Engineer: How does a nanobody hold on to a patchwork of helix, strand and loop where greasy side chains lie among charged ones? The target is a HicB family antitoxin of a type II toxin-antitoxin system from Chloroflexota, possibly just one domain of it.

Target sequence: MTRYRLPIEIQFLEEGYYLATSPALPGFLVQAETVEEVLRLAPGVAQRLIEAMREKGVPLPQALQSIEPPFHAELLVPV

Starting nanobody: QVQLAESGGGLVQAGGSLRLSCAASGRTSDLGLMGWFRQAPGKERDFVAGIMLLGGGTYYADSVKGRFTITRDNYKNTLYLQMDSLKPEDTAVYYCKGILWDYSSGRPKRVWGQGTLVTVSS

Computed backbone of the complex, before any changes:
Amino acid sequence: MTRYRLPIEIQFLEEGYYLATSPALPGFLVQAETVEEVLRLAPGVAQRLIEAMREKGVPLPQALQSIEPPFHAELLVPV
Amino acid sequence: QVQLAESGGGLVQAGGSLRLSCAASGRTSDLGLMGWFRQAPGKERDFVAGIMLLGGGTYYADSVKGRFTITRDNYKNTLYLQMDSLKPEDTAVYYCKGILWDYSSGRPKRVWGQGTLVTVSS
């Protein structure tokens, strides 16, 4: 199984919802009521976008880097 | 350049139904999200329902869950809002919103329709 590093930026919209985008994956857009829900949805939306690009023969963006162990991750921890 | 045009608003009695449409035209392949918002007189614009165009996830404000259904016709590039069991508090101007990736700026861009009035009489 190939894994990619997907950097995301999550903004709070004036409409009261969060929007995630990625500089590494143009077309990746996820909106949800909370940051937690954005993070829950993001992997699936990214996977479907990548799958759609492969089905259409569109090359993946160069900025989307495949990764292998060890993995590094950051968490958002509410206190 | 993407343009959104709403239709289907009107006057309906409480308990009735309406179906709103939002036709998207222009360079619609860049759309990633669409949704419906509404603004009642003297109030701020509130979220109603949204859909992620890739993956098909749908979202609803609590006040409309179970009564409203958001759908999209990919062939017509048209977003729908089926509104059932309408109440007087649903009276508002309903706006279609799109969010697209603007490749020239590298940032998301918002587009709004002109609005369509829904009046629900008691």
């Amino acid at each position: 199984m190939t894994r990619y590093r997907l950097p995301i930026e999550i903004q709070f919209l004036e409409e009261g919802y969060y929007l995630a985008t990625s500089p590494a994956l143009p077309g990746f857009l996820v909106q949800a009521e909370t940051v937690e829900e954005v993070l829950r949805l993001a992997p699936g939306v990214a996977q479907r976008l990548i799958e759609a690009m492969r089905e259409k023969g569109v090359p993946l963006p160069q900025a989307l880097q495949s990764i292998e162990p060890p993995f590094h991750a950051e968490l958002l921890v509410p206190v | 350049q993407v343009q959104l045009a709403e239709s289907g608003g009107g006057l309906v009695q409480a308990g009735g139904s309406l179906r709103l449409s939002c036709a998207a035209s222009g360079r619609t392949s860049d759309l990633g999200l669409m949704g419906w918002f509404r603004q009642a007189p003297g109030k701020e614009r509130d979220f109603v329902a949204g859909i992620m165009l890739l993956g098909g996830g749908t979202y609803y404000a609590d006040s409309v869950k179970g009564r409203f259904t958001i759908t999209r016709d990919n062939y017509k590039n048209t977003l729908y809002l089926q509104m059932d069991s309408l109440k007087p508090e649903d009276t508002a101007v309903y706006y279609c919103k799109g969010i697209l990736w603007d490749y020239s700026s590298g940032r998301p861009k918002r587009v709004w329709g002109q609005g369509t009035l829904v009046t629900v009489s008691s």

Analyst: All structures and binding effects here are predictions; none is measured. Numbering runs sequentially along each chain, with no antibody scheme. Each step mutates the template, the best design so far, and is compared with it. The starting design has no reliable pose.

Engineer: Could L33->N/G55->Y/R110->H, one mutation in each CDR, cost the binder some of its predicted grip?

Analyst: Yes, the predicted grip loosens, so the template stays. Neither version docks convincingly, leaving no contacts to explain it.

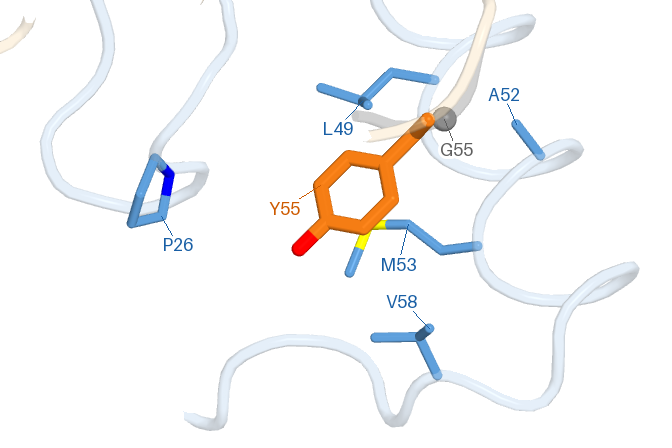
G55->Y near target P26, L49 and M53, with the old binder laid onto the new pose; old side chains are gray, new ones orange and target residues blue. These views use one predicted model apiece and draw its polar contacts as dashes; the discussion ignores those that don't recur across predictions.

Engineer: Does G55->I alone, in the still unplaced CDR2, make a weaker binder?

Analyst: Not weaker, just about equivalent in the prediction. The pose remains uncertain, and the mutation is not kept.

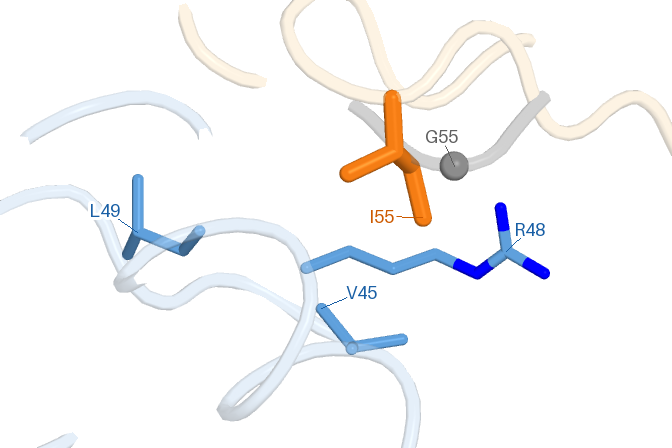
G55->I with target V45, R48 and L49.

Engineer: Neither M52 nor G57 in CDR2 has a defined partner. Is M52->I/G57->H better, worse or a tie?

Analyst: Better, as predicted, and it becomes the template. A pose emerges with I52 against target V45 and H57 against target L41. Covering this nonpolar helix face probably helps, though the step cannot divide the credit.

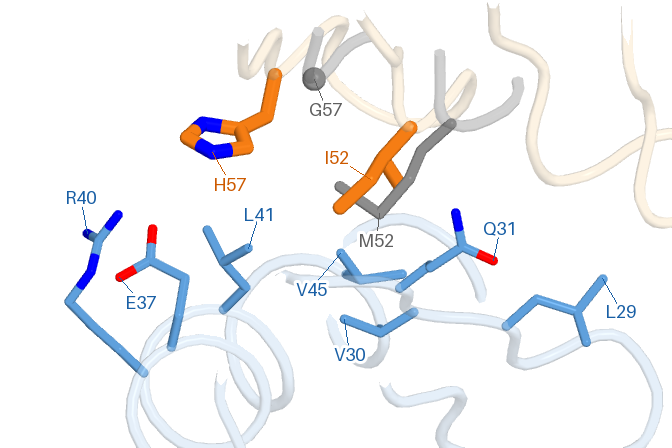
M52->I/G57->H with target V30, L41 and V45.

Engineer: P108 in CDR3 rests on target strand residues L19 and T21. How would P108->R change engagement?

Analyst: It weakens predicted engagement greatly, and the pose becomes unreliable. A long, charged side chain seems a poor substitute for a compact ring there.

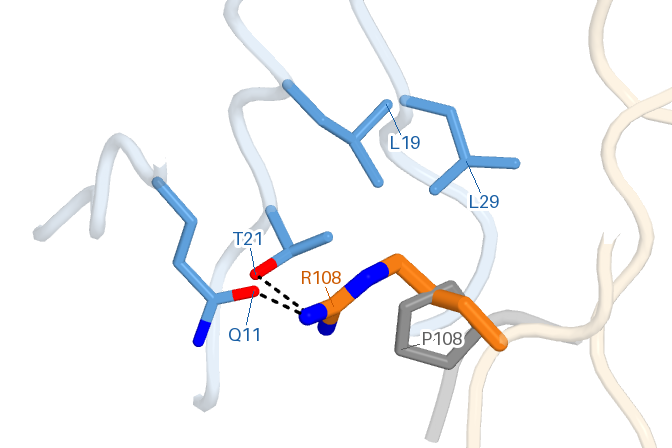
P108->R with target L19, T21 and L29.

Engineer: Does P108->W, at that same contact, make the association less stable?

Analyst: Yes, much less stable in the model, again without a credible pose. Hydrophobicity alone is apparently not enough; proline's small size or backbone restraint may matter. P108 stays.

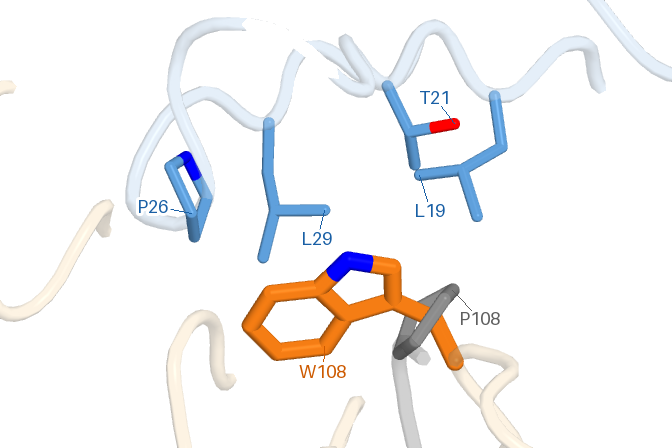
P108->W with target L19, T21 and P26.

Engineer: Binder L54 lies against target R48 and L49, L100 grazes target L29, and Y103 sits on target P26. Is L54->I/L100->Y/Y103->E a poorer binder?

Analyst: No, a roughly equivalent one by prediction, and it is not adopted. I54 keeps only R48, Y100 still grazes L29, and E103 has no lasting partner. The lost contacts may be minor, unless the effects offset each other.

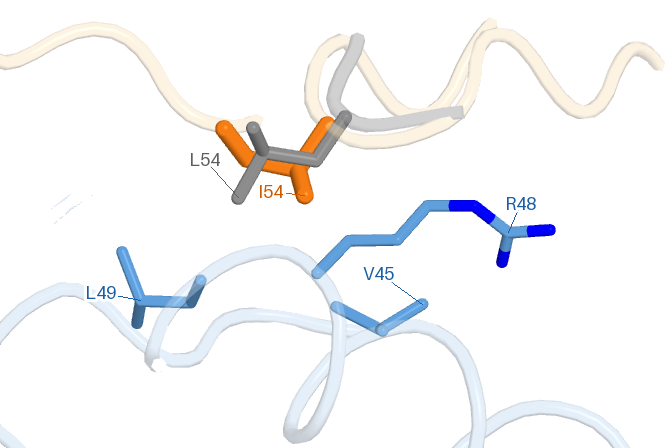
L54->I with target V45, R48 and L49.

Engineer: L33 in CDR1 lies across target L29, V30 and Q31. Could L33->F cost some grip?

Analyst: Yes, the predicted grip loosens sharply, and no trustworthy pose remains. The rigid ring is probably too bulky for that spot, so it is dropped.

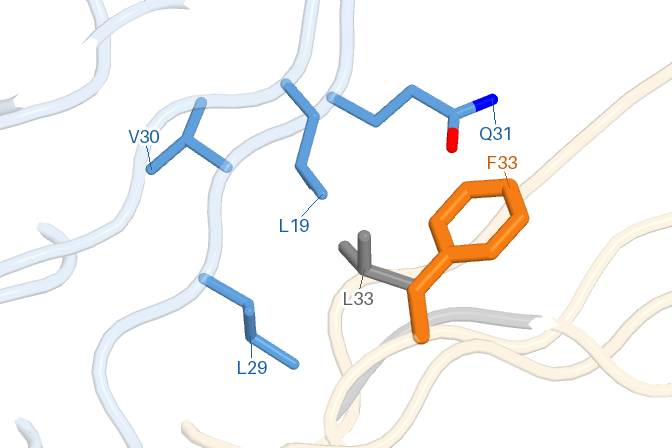
L33->F with target L29, V30 and Q31.

Engineer: Does L33->I/L54->N/G106->N make a weaker binder? L33 and L54 have the contacts just described, while G106 in CDR3 has no steady one.

Analyst: Not weaker; predicted stronger, in fact, and all three enter the template. I33 keeps leucine's partners, N54 brushes target V45, R48 and L49, and N106 makes no steady contact. Binder I52 gains target V30, and Y59 gains target Y17 as framework F37 loses it. The binder may sit better on the strands, but no single mutation can claim that.

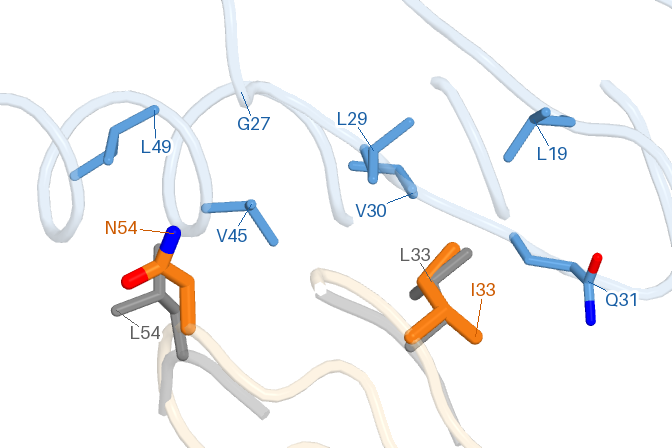
L33->I/L54->N with target L29, V30, Q31, V45 and L49.

Engineer: Binder G55 now only skims target R48. Is G55->I on this template better, worse or a tie?

Analyst: Far better in the prediction, and it is carried forward. I55 packs against target V45 and R48, and neighboring N54 settles onto V45. Isoleucine likely covers the valine and the nonpolar stem of the arginine. The same mutation made no clear difference earlier, perhaps because the loop was not yet positioned to use it.

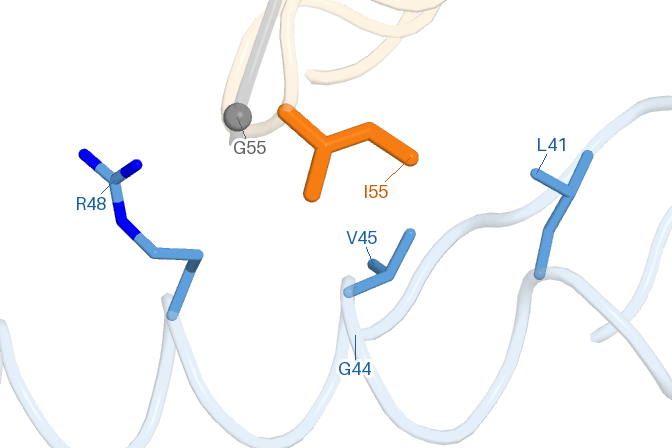
G55->I with target L41, G44, V45 and R48.

Engineer: Binder I33 covers target L29, V30 and Q31. How would I33->Q change engagement?

Analyst: It weakens predicted engagement severely. Q33 hydrogen-bonds to the backbone of target Q31, and binder K97 and I99 also reach Q31. But Q33 gives up L29 and V30, I52 loses V30, and Y59 loses Y17. New hydrogen bonds apparently cannot repay the lost nonpolar packing, and I33 stays.

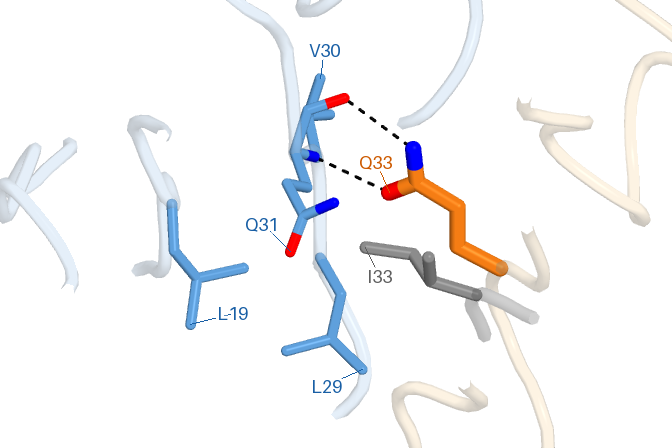
I33->Q with target L29, V30 and Q31.

Engineer: Y59 in CDR2 leans on target Y17 and hydrogen-bonds to target Q31. Does changing it together with I33, as I33->F/Y59->W, make the association less stable?

Analyst: Yes, the modelled association is far less stable. F33 holds only Q31, while W59 shifts to target Q31, A32 and E33 without the hydrogen bond. Binder F37, I99 and W112 pick up contacts, but I52 loses V30. The larger rings may displace the binder. Since phenylalanine at 33 already fared badly, W59's share is unclear.

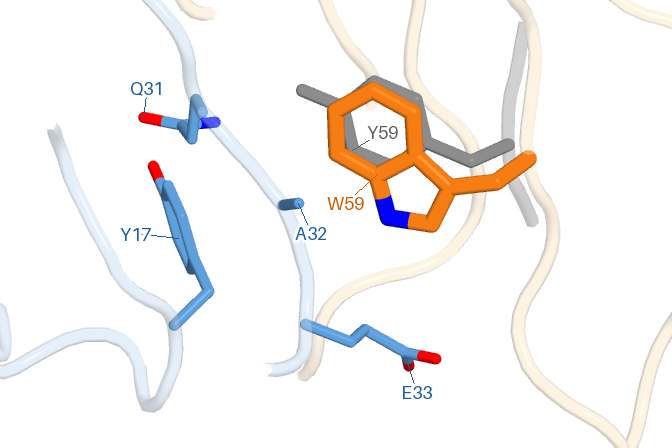
Y59->W with target Y17, Q31, A32 and E33.

Engineer: Is P108->L, replacing the proline on target L19 and T21, a poorer binder than the template?

Analyst: Yes, predicted poorer. L108 moves to target L29. Binder Y103 gains a hydrogen bond to the backbone of target P26, but W101 loses T21 and I55 loses R48. With the earlier substitutions, this suggests that proline both fits the strand and shapes CDR3, and it stays.

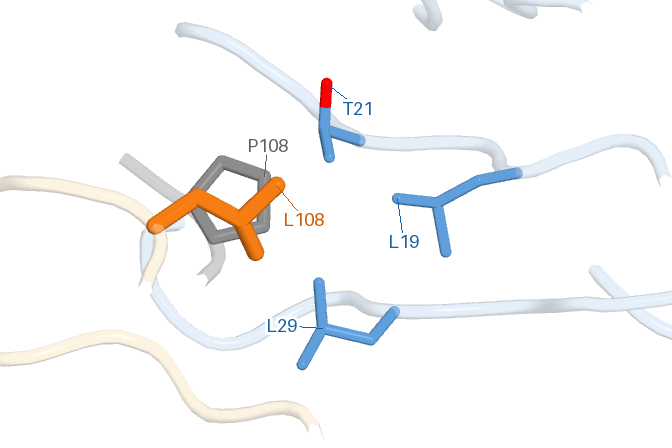
P108->L with target L19, T21 and L29.

Engineer: Binder I55 sits against target V45 and R48. Could I55->S cost some grip?

Analyst: Yes, the predicted grip loosens greatly. S55 hardly reaches either residue. Binder I52 picks up V45, and Y59 loses Y17 while bonding to the backbone of target Q31. Like glycine, serine is probably too small to cover the helix, so I55 remains.

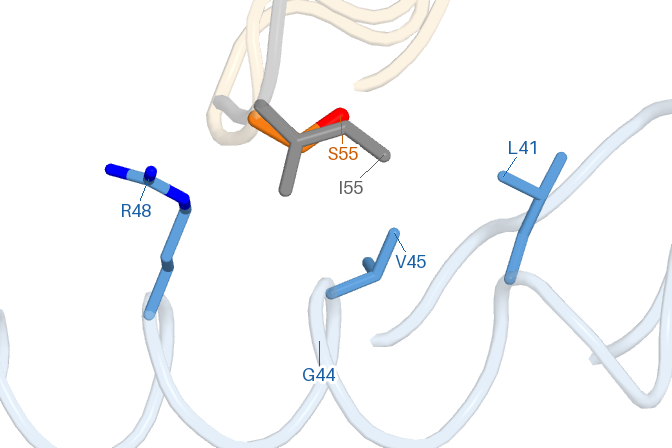
I55->S with target V45 and R48.

Engineer: In CDR3, L100 grazes target L29, W101 spans target T21, P26, G27 and L29, and R110 brushes target L13 and E15. Does L100->F/W101->F/R110->K make a weaker binder?

Analyst: Yes, a much weaker one by prediction, and it is set aside. F100 still only grazes L29, and K110 forms a salt bridge with E15. F101 keeps just P26 and G27, and binder I99 loses L29. The smaller ring at 101 is a plausible cause, though it is not isolated.

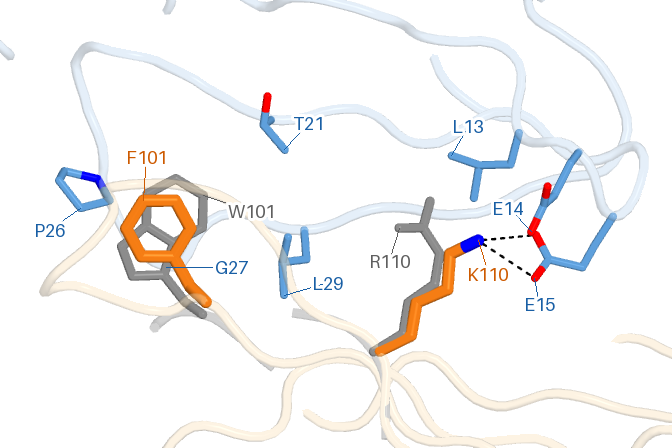
W101->F/R110->K with target E15, T21, P26, G27 and L29.

Engineer: Is L100->I alone, at that light contact with target L29, better, worse or a tie?

Analyst: A predicted tie, so L100 stays. Isoleucine makes equally faint contact, suggesting that this side chain adds little to the interface.

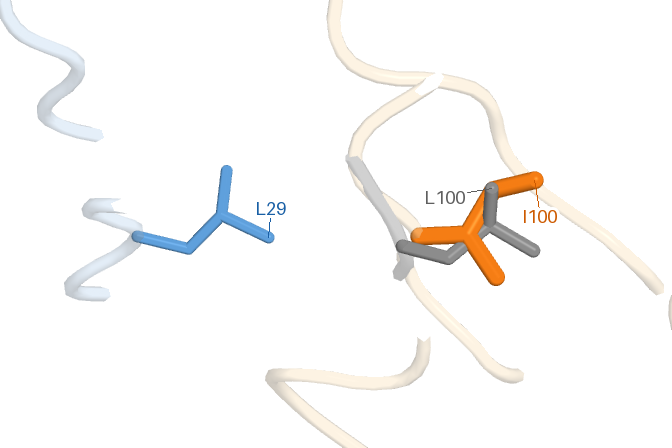
L100->I with target L29.

Engineer: Binder I52 rests on target V30. How would I52->M, restoring the starting residue, change engagement?

Analyst: It weakens predicted engagement greatly. M52 keeps V30 and adds target L41, and binder W112 reaches target E15, but N54 loses its packing on V45. The contacts do not readily explain so large a drop. Branched isoleucine may hold CDR2 more firmly than flexible methionine, and it stays.

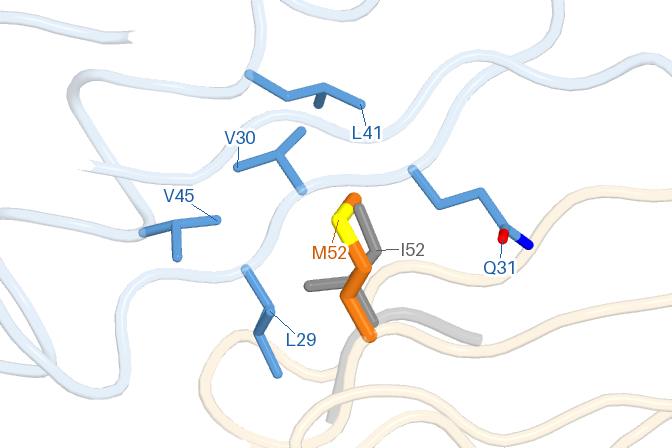
I52->M with target V30, L41 and V45.

Engineer: Binder Y59 holds target Y17 and Q31, and W101 covers target T21, P26, G27 and L29. Does Y59->G/W101->G make the association less stable?

Analyst: Yes, far less stable as computed, with no dependable pose. Removing both rings probably strips away much buried surface and loosens both loops, though their separate contributions are unknown.

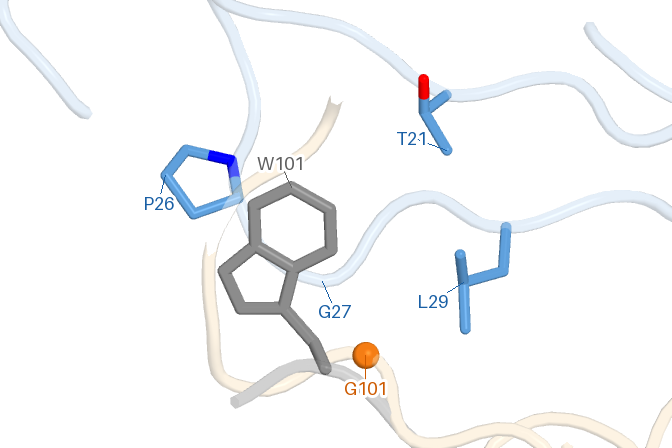
W101->G with target T21, P26, G27 and L29.

Engineer: Which design comes out best overall?

Analyst: The template from step 9, carrying L33->I/M52->I/L54->N/G55->I/G57->H/G106->N. It is predicted to bind far better than the start, with a confidently modelled interface.

Final nanobody: QVQLAESGGGLVQAGGSLRLSCAASGRTSDLGIMGWFRQAPGKERDFVAGIILNIGHTYYADSVKGRFTITRDNYKNTLYLQMDSLKPEDTAVYYCKGILWDYSSNRPKRVWGQGTLVTVSS

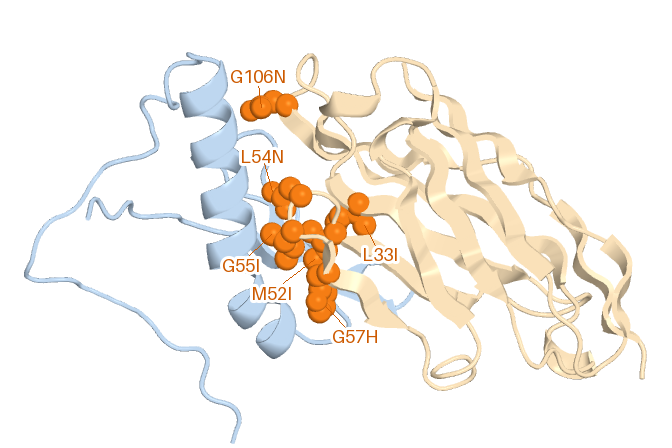
The final complex, with the target pale blue, the binder pale orange and side chains that differ from the start as orange spheres.

Engineer: What does this target want from a binder?

Analyst: The predictions favor closely fitted nonpolar packing. That means a branched aliphatic side chain at binder 33 over target L29, V30 and Q31, isoleucine at 52 on target V30, and isoleucine at 55 on target V45 and R48. In CDR3 they favor proline at 108 on target L19 and T21, and probably tryptophan at 101 across target T21, P26, G27 and L29.

Other modelled contacts surround these, although none is tested alone. Binder H57 covers target L41, N54 hydrogen-bonds to the backbone of target V45, and Y59 holds target Y17 and Q31. Binder I99 and Y103 rest on target L29 and P26. Framework F47 meets target Y17, while F37 touches target E15, which forms a salt bridge with binder K97. Position 100 appears tolerant.

The predictions argue against aromatic or polar residues at 33, methionine at 52, tiny side chains at 55, replacing P108, and trading nonpolar packing for a new hydrogen bond or salt bridge.